Designing a minibinder for CutA

The target is the divalent-cation tolerance protein CutA from an unclassified Polynucleobacter.

Target sequence: MSKICLLITTFPSAEEAQVFGKLVVGNHLAACIQIQAPCTSIYQWEGVLETTQEYPVHIKTASSNKEALKKFIREHHSYEVPEIVCIDVDDVDTTYAEWVVNQTNKENKK

Starting binder: QRRRFKSPADRILNLLKLKLELAIQETIQAKRGGGDGKKFKKKVEKAIKILKKLLKAAKKLGNDDDLEYFIYNAAYYIYYYFLN

Folding the sequences together gives this model.
Amino acid sequence: MSKICLLITTFPSAEEAQVFGKLVVGNHLAACIQIQAPCTSIYQWEGVLETTQEYPVHIKTASSNKEALKKFIREHHSYEVPEIVCIDVDDVDTTYAEWVVNQTNKENKK
Amino acid sequence: QRRRFKSPADRILNLLKLKLELAIQETIQAKRGGGDGKKFKKKVEKAIKILKKLLKAAKKLGNDDDLEYFIYNAAYYIYYYFLN
């Protein structure tokens, strides 16, 4: 049974990723958001081949928060169809997994 | 034909909405943290500044019912819960 999951999405700017990250961590929807170096995305959209720069983000959260986090991303994202990919973590260091779960518990922490 | 991205104007407005949500969240935390209220008052001022930027941007770039509702609710919340 997975205790935590990795959620992957992208943002069009580092600033938007940072503001979003502070919201999700501050609301205990995630333990950590790691904003990656920019990448080049190549894809077709409405029949047009697009080339754009994006900022991938990796979000670690408790598996119990998965659906709430997906909903939050859909509601707050500047894309019409944002990338929302979730990977259940099969193998993770126990101490790290406990930290992730504890950071996403909204009760008093310290 | 639909776009993957919202218009440039919509992206600017969305970022300001996110910043305002964050500022309100930080103000609530500062209110709950107690103390002499200096941090709370500073956070309220920041939230009001962002709200004014959002209002100015909405006037310039275009406004819709959803954005108008968001602005109204944010302004009401700041006034009622932070300034009273």

All structures and binding effects here are computed predictions, not experimental measurements.

Q: The binder's N-terminal loop opens with Gln1, grazing the target's Glu46, and Arg2, grazing its Trp45 and Glu46. What do Gln1Gly and Arg2Pro do?

A: The mutant is predicted to bind more tightly and becomes the baseline. Pro2 rests against the target's Trp45 and Val81, while Gly1 brushes Val81. Proline's compact ring plausibly suits these nonpolar side chains.

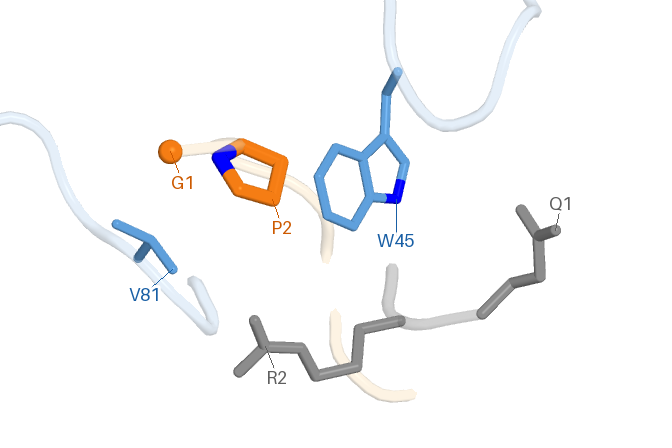
Arg2Pro and Gln1Gly near target Trp45 and Val81, with old side chains gray, new ones orange and target residues blue. Dashes in these pictures mark polar contacts in a single prediction; the description keeps to bonds found in a majority of the models.

Q: Binder Arg3 forms salt bridges with target Glu54 and Glu83, Phe5 touches target Pro12, Ser78 and Tyr79, and Arg32 has no lasting contact. How do Arg3Leu, Phe5Leu and Arg32Lys fare?

A: Predicted binding is reduced. Leu3 makes only a backbone hydrogen bond to target Trp45, and Leu5 keeps only Tyr79. Losing a positive charge beside the glutamates may contribute.

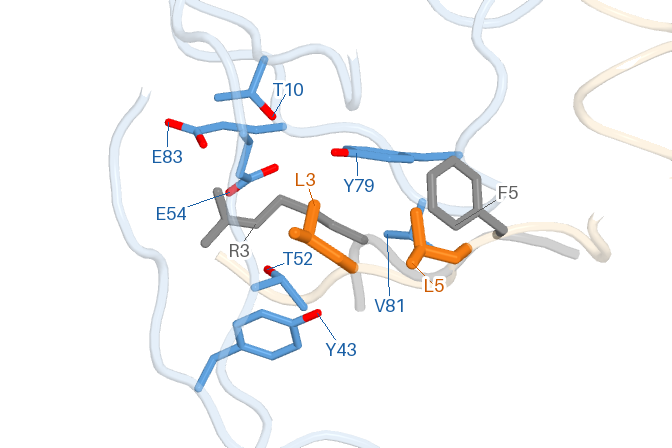
Arg3Leu and Phe5Leu near target Glu54, Tyr79 and Glu83.

Q: Binder Pro2 touches target Trp45 and Val81. In the first helix, Lys19 pairs with target Glu15, and Glu21 hydrogen-bonds to target His76. What about Pro2Asp, Lys19Glu and Glu21Arg?

A: They are predicted to weaken binding. Asp2 only skims Trp45, Arg21 lacks the hydrogen bond, and Glu19 likely repels Glu15.

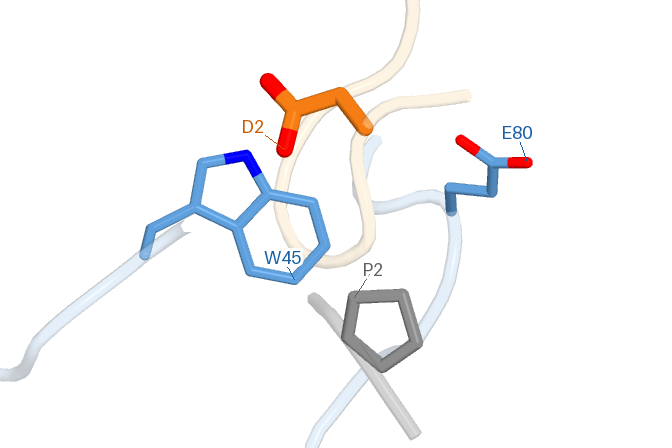
Pro2Asp near target Trp45 and Glu80.

Q: Binder Asn14 hydrogen-bonds to the backbone of target His76. Gln25 lies against target Leu23 and Gly26 and hydrogen-bonds to Lys22 and Asn27, while Leu67, in the third helix, makes no lasting contact. What follows from Asn14His, Gln25Leu and Leu67Asp?

A: This mutant scores above the baseline and replaces it. His14 keeps the backbone bond, Leu25 lies against target Leu23, Gly26 and Asn27, and Asp67 stays clear. Nonpolar packing may outweigh glutamine's hydrogen bonds, though no mutation is tested alone.

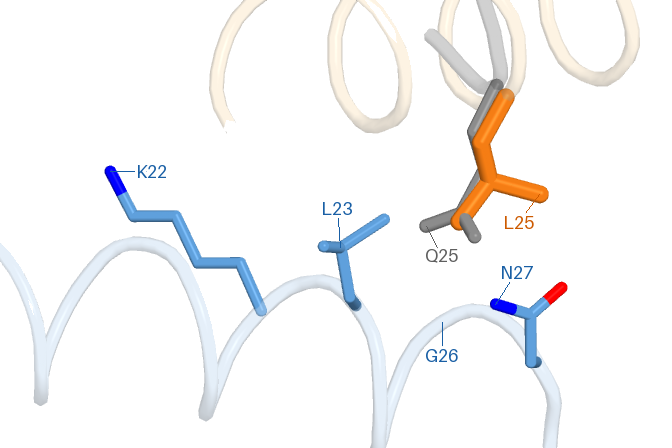
Gln25Leu beside target Lys22, Leu23, Gly26 and Asn27.

Q: Binder Gly1 makes backbone hydrogen bonds to target Tyr43 and Glu54, Arg3 touches target Tyr79, and Leu25 covers target Leu23, Gly26 and Asn27. Do Gly1Leu, Arg3Ile and Leu25Tyr help?

A: The mutant is predicted to bind far more weakly. Leu1 and Ile3 make only glancing contacts, and Tyr25 bonds to Gly26's backbone but leaves Leu23. A side chain at position 1 may keep the terminus from settling in.

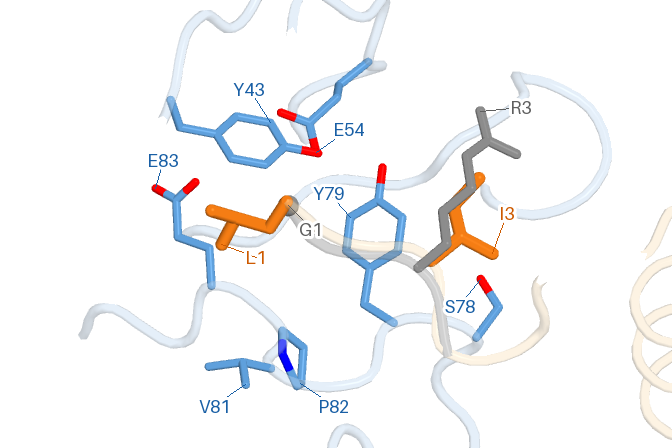
Arg3Ile and Gly1Leu near target Tyr43, Glu54 and Tyr79.

Q: Binder Arg4 hydrogen-bonds to the backbone of target His77, Phe5 touches target Ser78, and Leu15 touches target Glu16. What happens with Arg4Ala, Phe5Tyr and Leu15Lys?

A: The mutant scores below the baseline. Tyr5 keeps Ser78 and Lys15 gains a salt bridge to target Glu15, but Ala4 cannot reach His77's backbone, a possible cost.

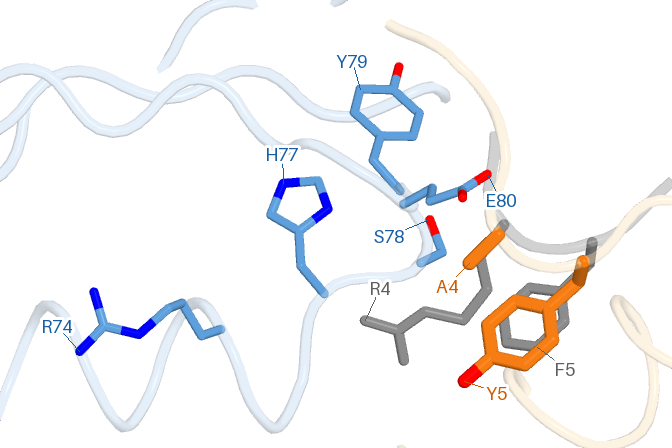
Arg4Ala and Phe5Tyr near target His77, Ser78 and Tyr79.

Q: Binder Asp10 and Ala30, in the first helix, and Gly37, in the second, have no persistent target contacts. Do Asp10Ala, Ala30Leu and Gly37Glu matter?

A: They are predicted to stabilize the complex, and the baseline takes all three. None touches the target, although binder Gly1 gains a backbone bond to target Tyr79 and Arg3 reaches target Pro12. Alanine and glutamate favor helices more than aspartate and glycine, so the effect may come through the binder's fold.

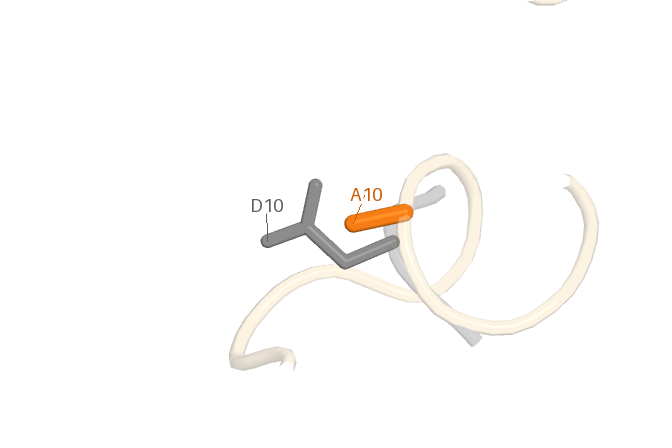
Asp10Ala, with no target residue close enough to draw.

Q: Binder Pro2 now sits against target Tyr43 and Trp45, with a backbone bond to Glu80. Leu22 covers target Val19, Lys22 and Leu23, and Leu25 also meets Leu23. How do Pro2Arg, Leu22Phe and Leu25Ala fare?

A: Predicted binding is greatly reduced. The binder cannot be placed reliably, so no contacts explain the result.

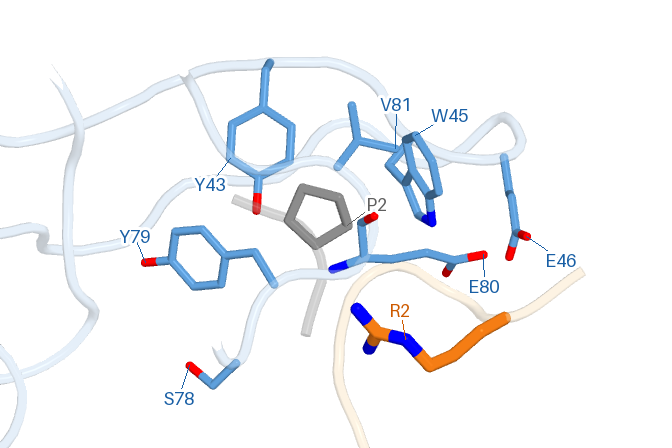
Pro2Arg overlaid on the baseline complex near target Tyr43 and Trp45.

Q: With binder Pro2 on the target's aromatic pair and Leu22 on its Val19, Lys22 and Leu23, what do Pro2Ile and Leu22Thr do?

A: This mutant scores far below the baseline, again with an uncertain placement. Perhaps isoleucine lacks proline's rigidity, or threonine is too small and polar for its patch.

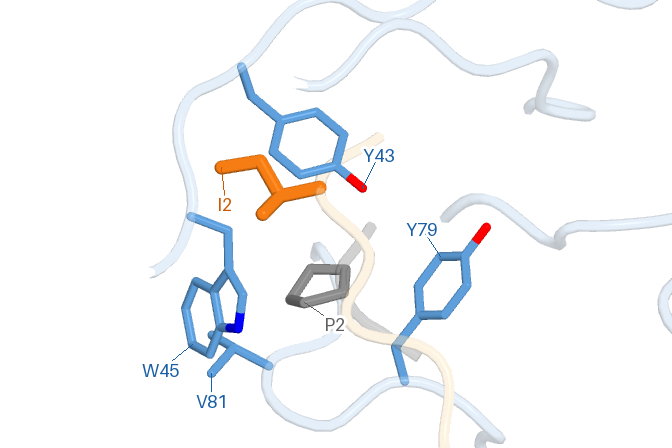
Pro2Ile overlaid on the baseline complex near target Tyr43 and Trp45.

Q: Binder Gly1 bonds to target Tyr43, Glu54 and Tyr79, Arg3 touches target Pro12 and Tyr79, and His14 bonds to target His76. What about Gly1Arg, Arg3Ile and His14Leu?

A: They are predicted to weaken binding sharply. Arg1 gains salt bridges to target Glu54 and Glu83, but Leu14 loses the hydrogen bond, and binder Pro2 and Arg4 lose their original bonds to the target's backbone. The new charge pairs apparently do not compensate.

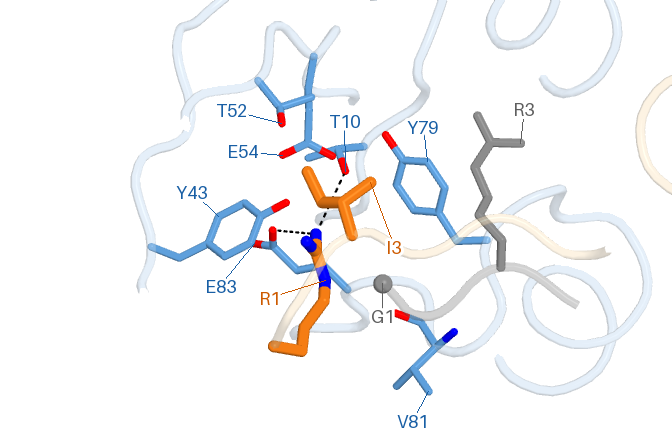
Gly1Arg and Arg3Ile near target Tyr43, Glu54 and Glu83.

Q: Binder Pro2 bonds to target Glu80, Leu18 touches target His76, and Gln29 hydrogen-bonds to the backbone of target Gly26. What comes of Pro2Leu, Leu18Val and Gln29Asn?

A: Predicted binding is much reduced, and the binder moves. Leu2 keeps the aromatic contacts without the Glu80 bond, Val18 meets target Val19 instead of His76, and Asn29 only grazes Gly26. The shorter helix side chains may lack reach.

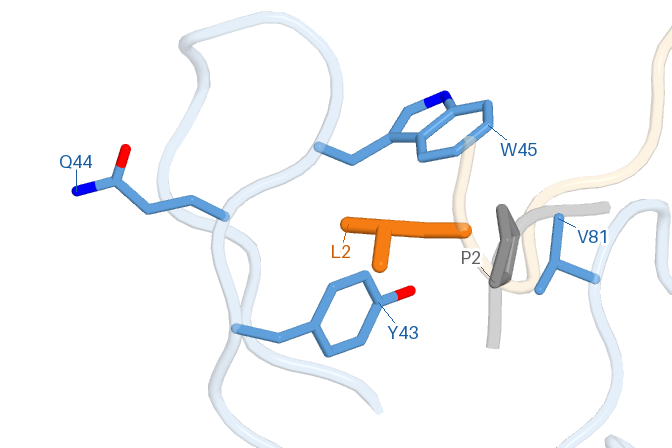
Pro2Leu near target Tyr43, Trp45 and Val81.

Q: Binder Pro2 touches target Tyr43 and Trp45, while Leu22 and Leu25 share target Leu23. How do Pro2Leu, Leu22Trp and Leu25Glu fare?

A: They are predicted to destabilize the complex greatly. In a displaced binder, Leu2 loses Tyr43, Trp22 loses target Val19, and Glu25 retains only target Asn27. Bulk and charge both seem ill suited to the patch around Leu23.

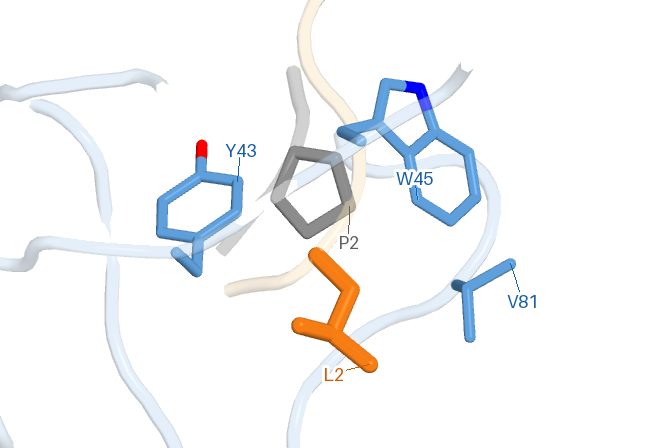
Pro2Leu beside target Tyr43, Trp45 and Val81.

Q: Binder Gly1 bonds to target Tyr43, Glu54 and Tyr79, Phe5 touches target Ser78, and Glu21 meets target Leu23 and His76. What do Gly1Leu, Phe5Tyr and Glu21Gln do?

A: The mutant is predicted to bind much more weakly, in an altered position. Gln21 preserves its contacts and Tyr5 hydrogen-bonds to Tyr79, but Leu1 comes away, making the freed terminus a plausible cause.

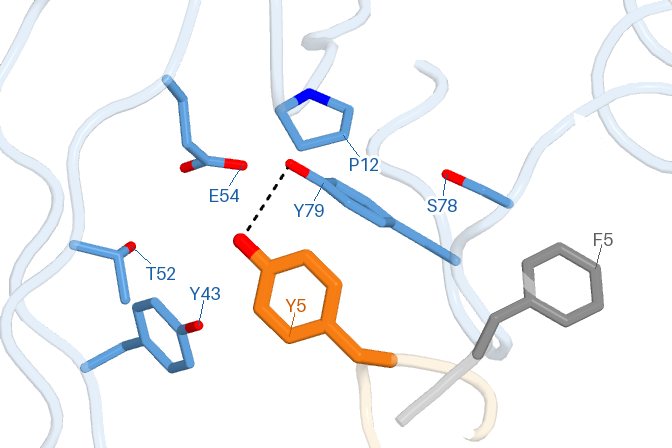
Phe5Tyr near target Pro12, Ser78 and Tyr79.

Q: Binder Arg4 hydrogen-bonds to the backbones of target Arg74, His77 and Tyr79, while Leu18 and Glu21 meet target His76. What follows from Arg4Phe, Leu18Phe and Glu21Asp?

A: The result scores far below the baseline. Phe18 spreads onto target Val19, Phe20 and Leu23, but Phe4 loses those bonds and Asp21 no longer reaches His76. Extra packing apparently cannot offset the lost polar anchors.

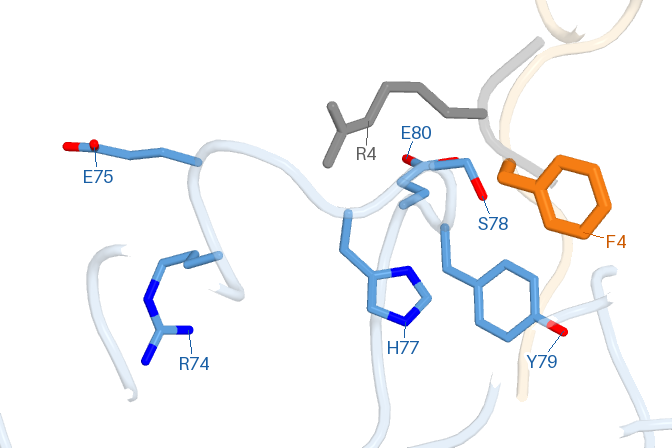
Arg4Phe near target Arg74, His77, Ser78 and Tyr79.

Q: Binder Gly1 and Pro2 both engage target Tyr43, and Leu25 touches target Leu23, Gly26 and Asn27. What about Gly1Thr, Pro2Trp and Leu25Tyr?

A: Predicted binding falls steeply and the binder repositions. Thr1 detaches, Trp2 just brushes target Trp45 and Glu46, and Tyr25 misses Leu23. The larger residues probably fit the terminal site poorly.

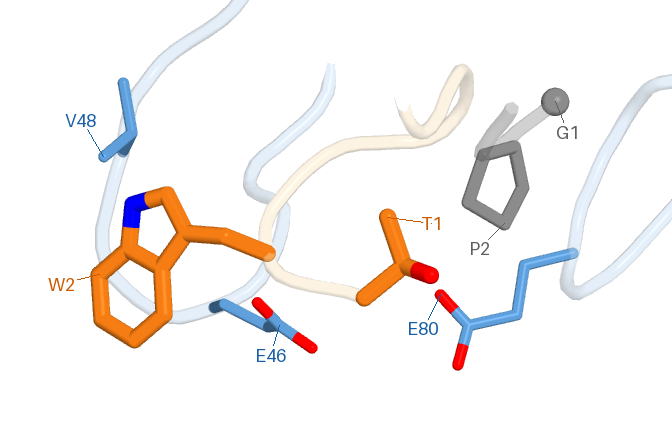
Pro2Trp and Gly1Thr near target Glu46, Val48 and Glu80.

Q: Binder Glu21 and Leu25 both touch target Leu23, and Glu21 hydrogen-bonds to target His76. How do Glu21Arg and Leu25Ile fare?

A: The mutant is predicted to bind far more weakly. Both leave Leu23, and Arg21 touches His76 without bonding to it. Side-chain shape may matter at position 25, though the charge reversal could be responsible.

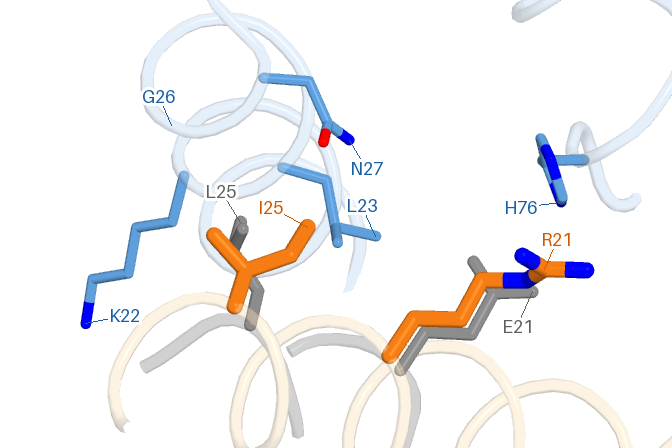
Leu25Ile and Glu21Arg near target Leu23, Asn27 and His76.

Q: Binder Glu21 bonds to target His76, and Leu22 spans target Val19, Lys22 and Leu23. What do Glu21Tyr and Leu22Ala do?

A: They are predicted to weaken binding greatly. Tyr21 trades His76 for target Phe72 and Asn27, while Ala22 keeps only Leu23, probably leaving the nonpolar patch underfilled.

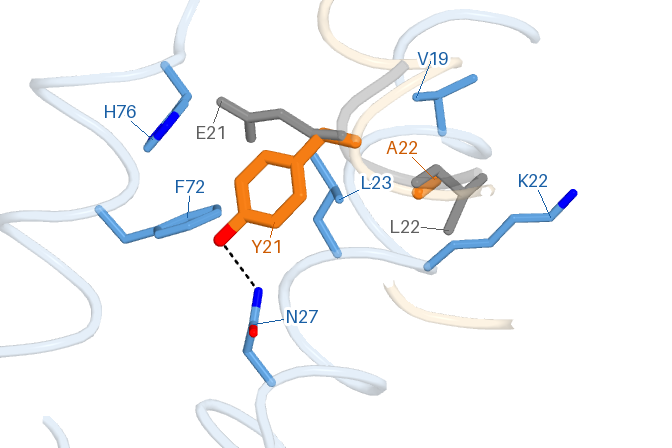
Glu21Tyr and Leu22Ala near target Val19, Leu23, Phe72 and His76.

Q: Binder Phe5 touches target Ser78, and Leu15 lies against target Glu15 and Glu16. What happens with Phe5Leu and Leu15Lys?

A: This pair scores far below the baseline. Lys15 forms a salt bridge to Glu15, but Leu5 moves to target Tyr79 and binder Pro2 loses target Tyr43 and Glu80. An exposed charge pair may be worth less than a well-seated loop.

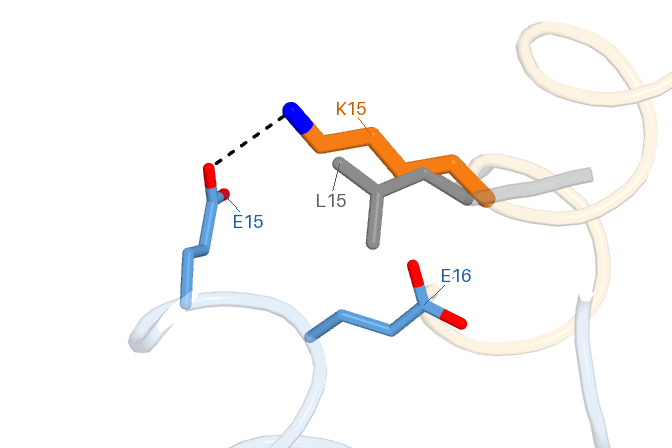
Leu15Lys beside target Glu15 and Glu16.

Q: Binder Leu15 touches target Glu15 and Glu16, and Leu18 touches target His76. How do Leu15Pro and Leu18Phe fare?

A: They are predicted to destabilize the complex severely, and the binder shifts. Phe18 broadens its contacts, but Pro15 merely skims Glu16. Proline lacks a backbone amide hydrogen and likely distorts the helix.

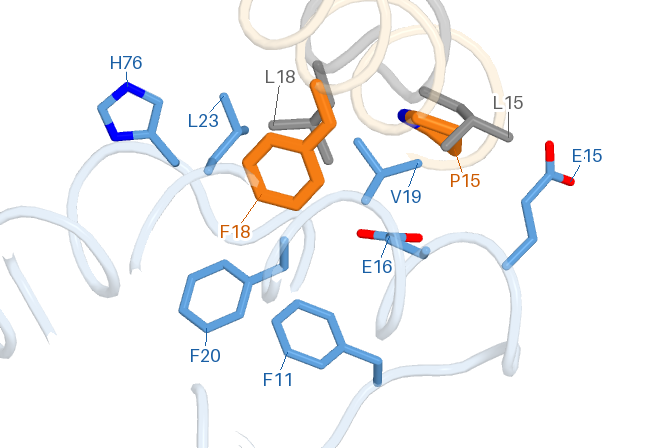
Leu18Phe and Leu15Pro near target Glu16, Val19, Phe20 and His76.

The best design carries Gln1Gly, Arg2Pro, Asp10Ala, Asn14His, Gln25Leu, Ala30Leu, Gly37Glu and Leu67Asp. It scores far above the start, with a confidently predicted interface.

Final binder: GPRRFKSPAARILHLLKLKLELAILETIQLKRGGGDEKKFKKKVEKAIKILKKLLKAAKKLGNDDDDEYFIYNAAYYIYYYFLN

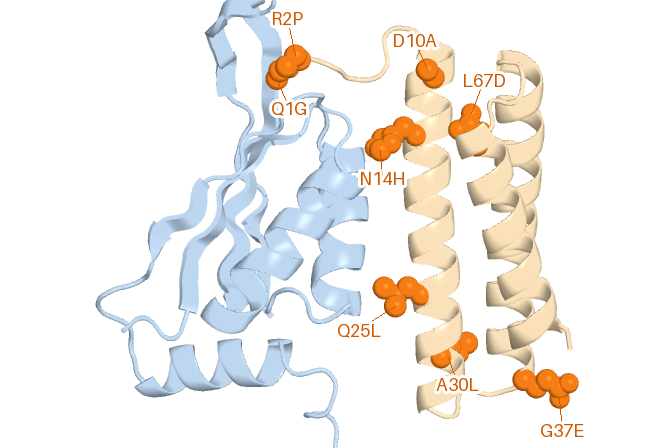
The final complex, with the target pale blue, the binder pale orange and changed side chains as orange spheres.

Because mutations came in groups, individual preferences are inferred. In the binder's loop, the predictions favor a small Gly1 bonding to target Tyr43, Glu54 and Tyr79, and a rigid Pro2 against target Tyr43 and Trp45. They also favor Arg3 beside target Tyr79, Arg4 donating hydrogen bonds to the target's backbone, and Phe5 against target Ser78.

Along the binder's first helix, they favor leucines at 15, 18, 22 and 25, the last two covering target Leu23. Polar partners surround them: His14 and Glu21 for target His76, Lys19 for target Glu15, and Gln29 for target Gly26. Helix-friendly residues away from the interface may also help.

The predictions argue against enlarging the first two residues, resizing or charging the leucines, putting proline in the helix, reversing the charges at 19 and 21, and trading backbone hydrogen bonds for extra packing or salt bridges.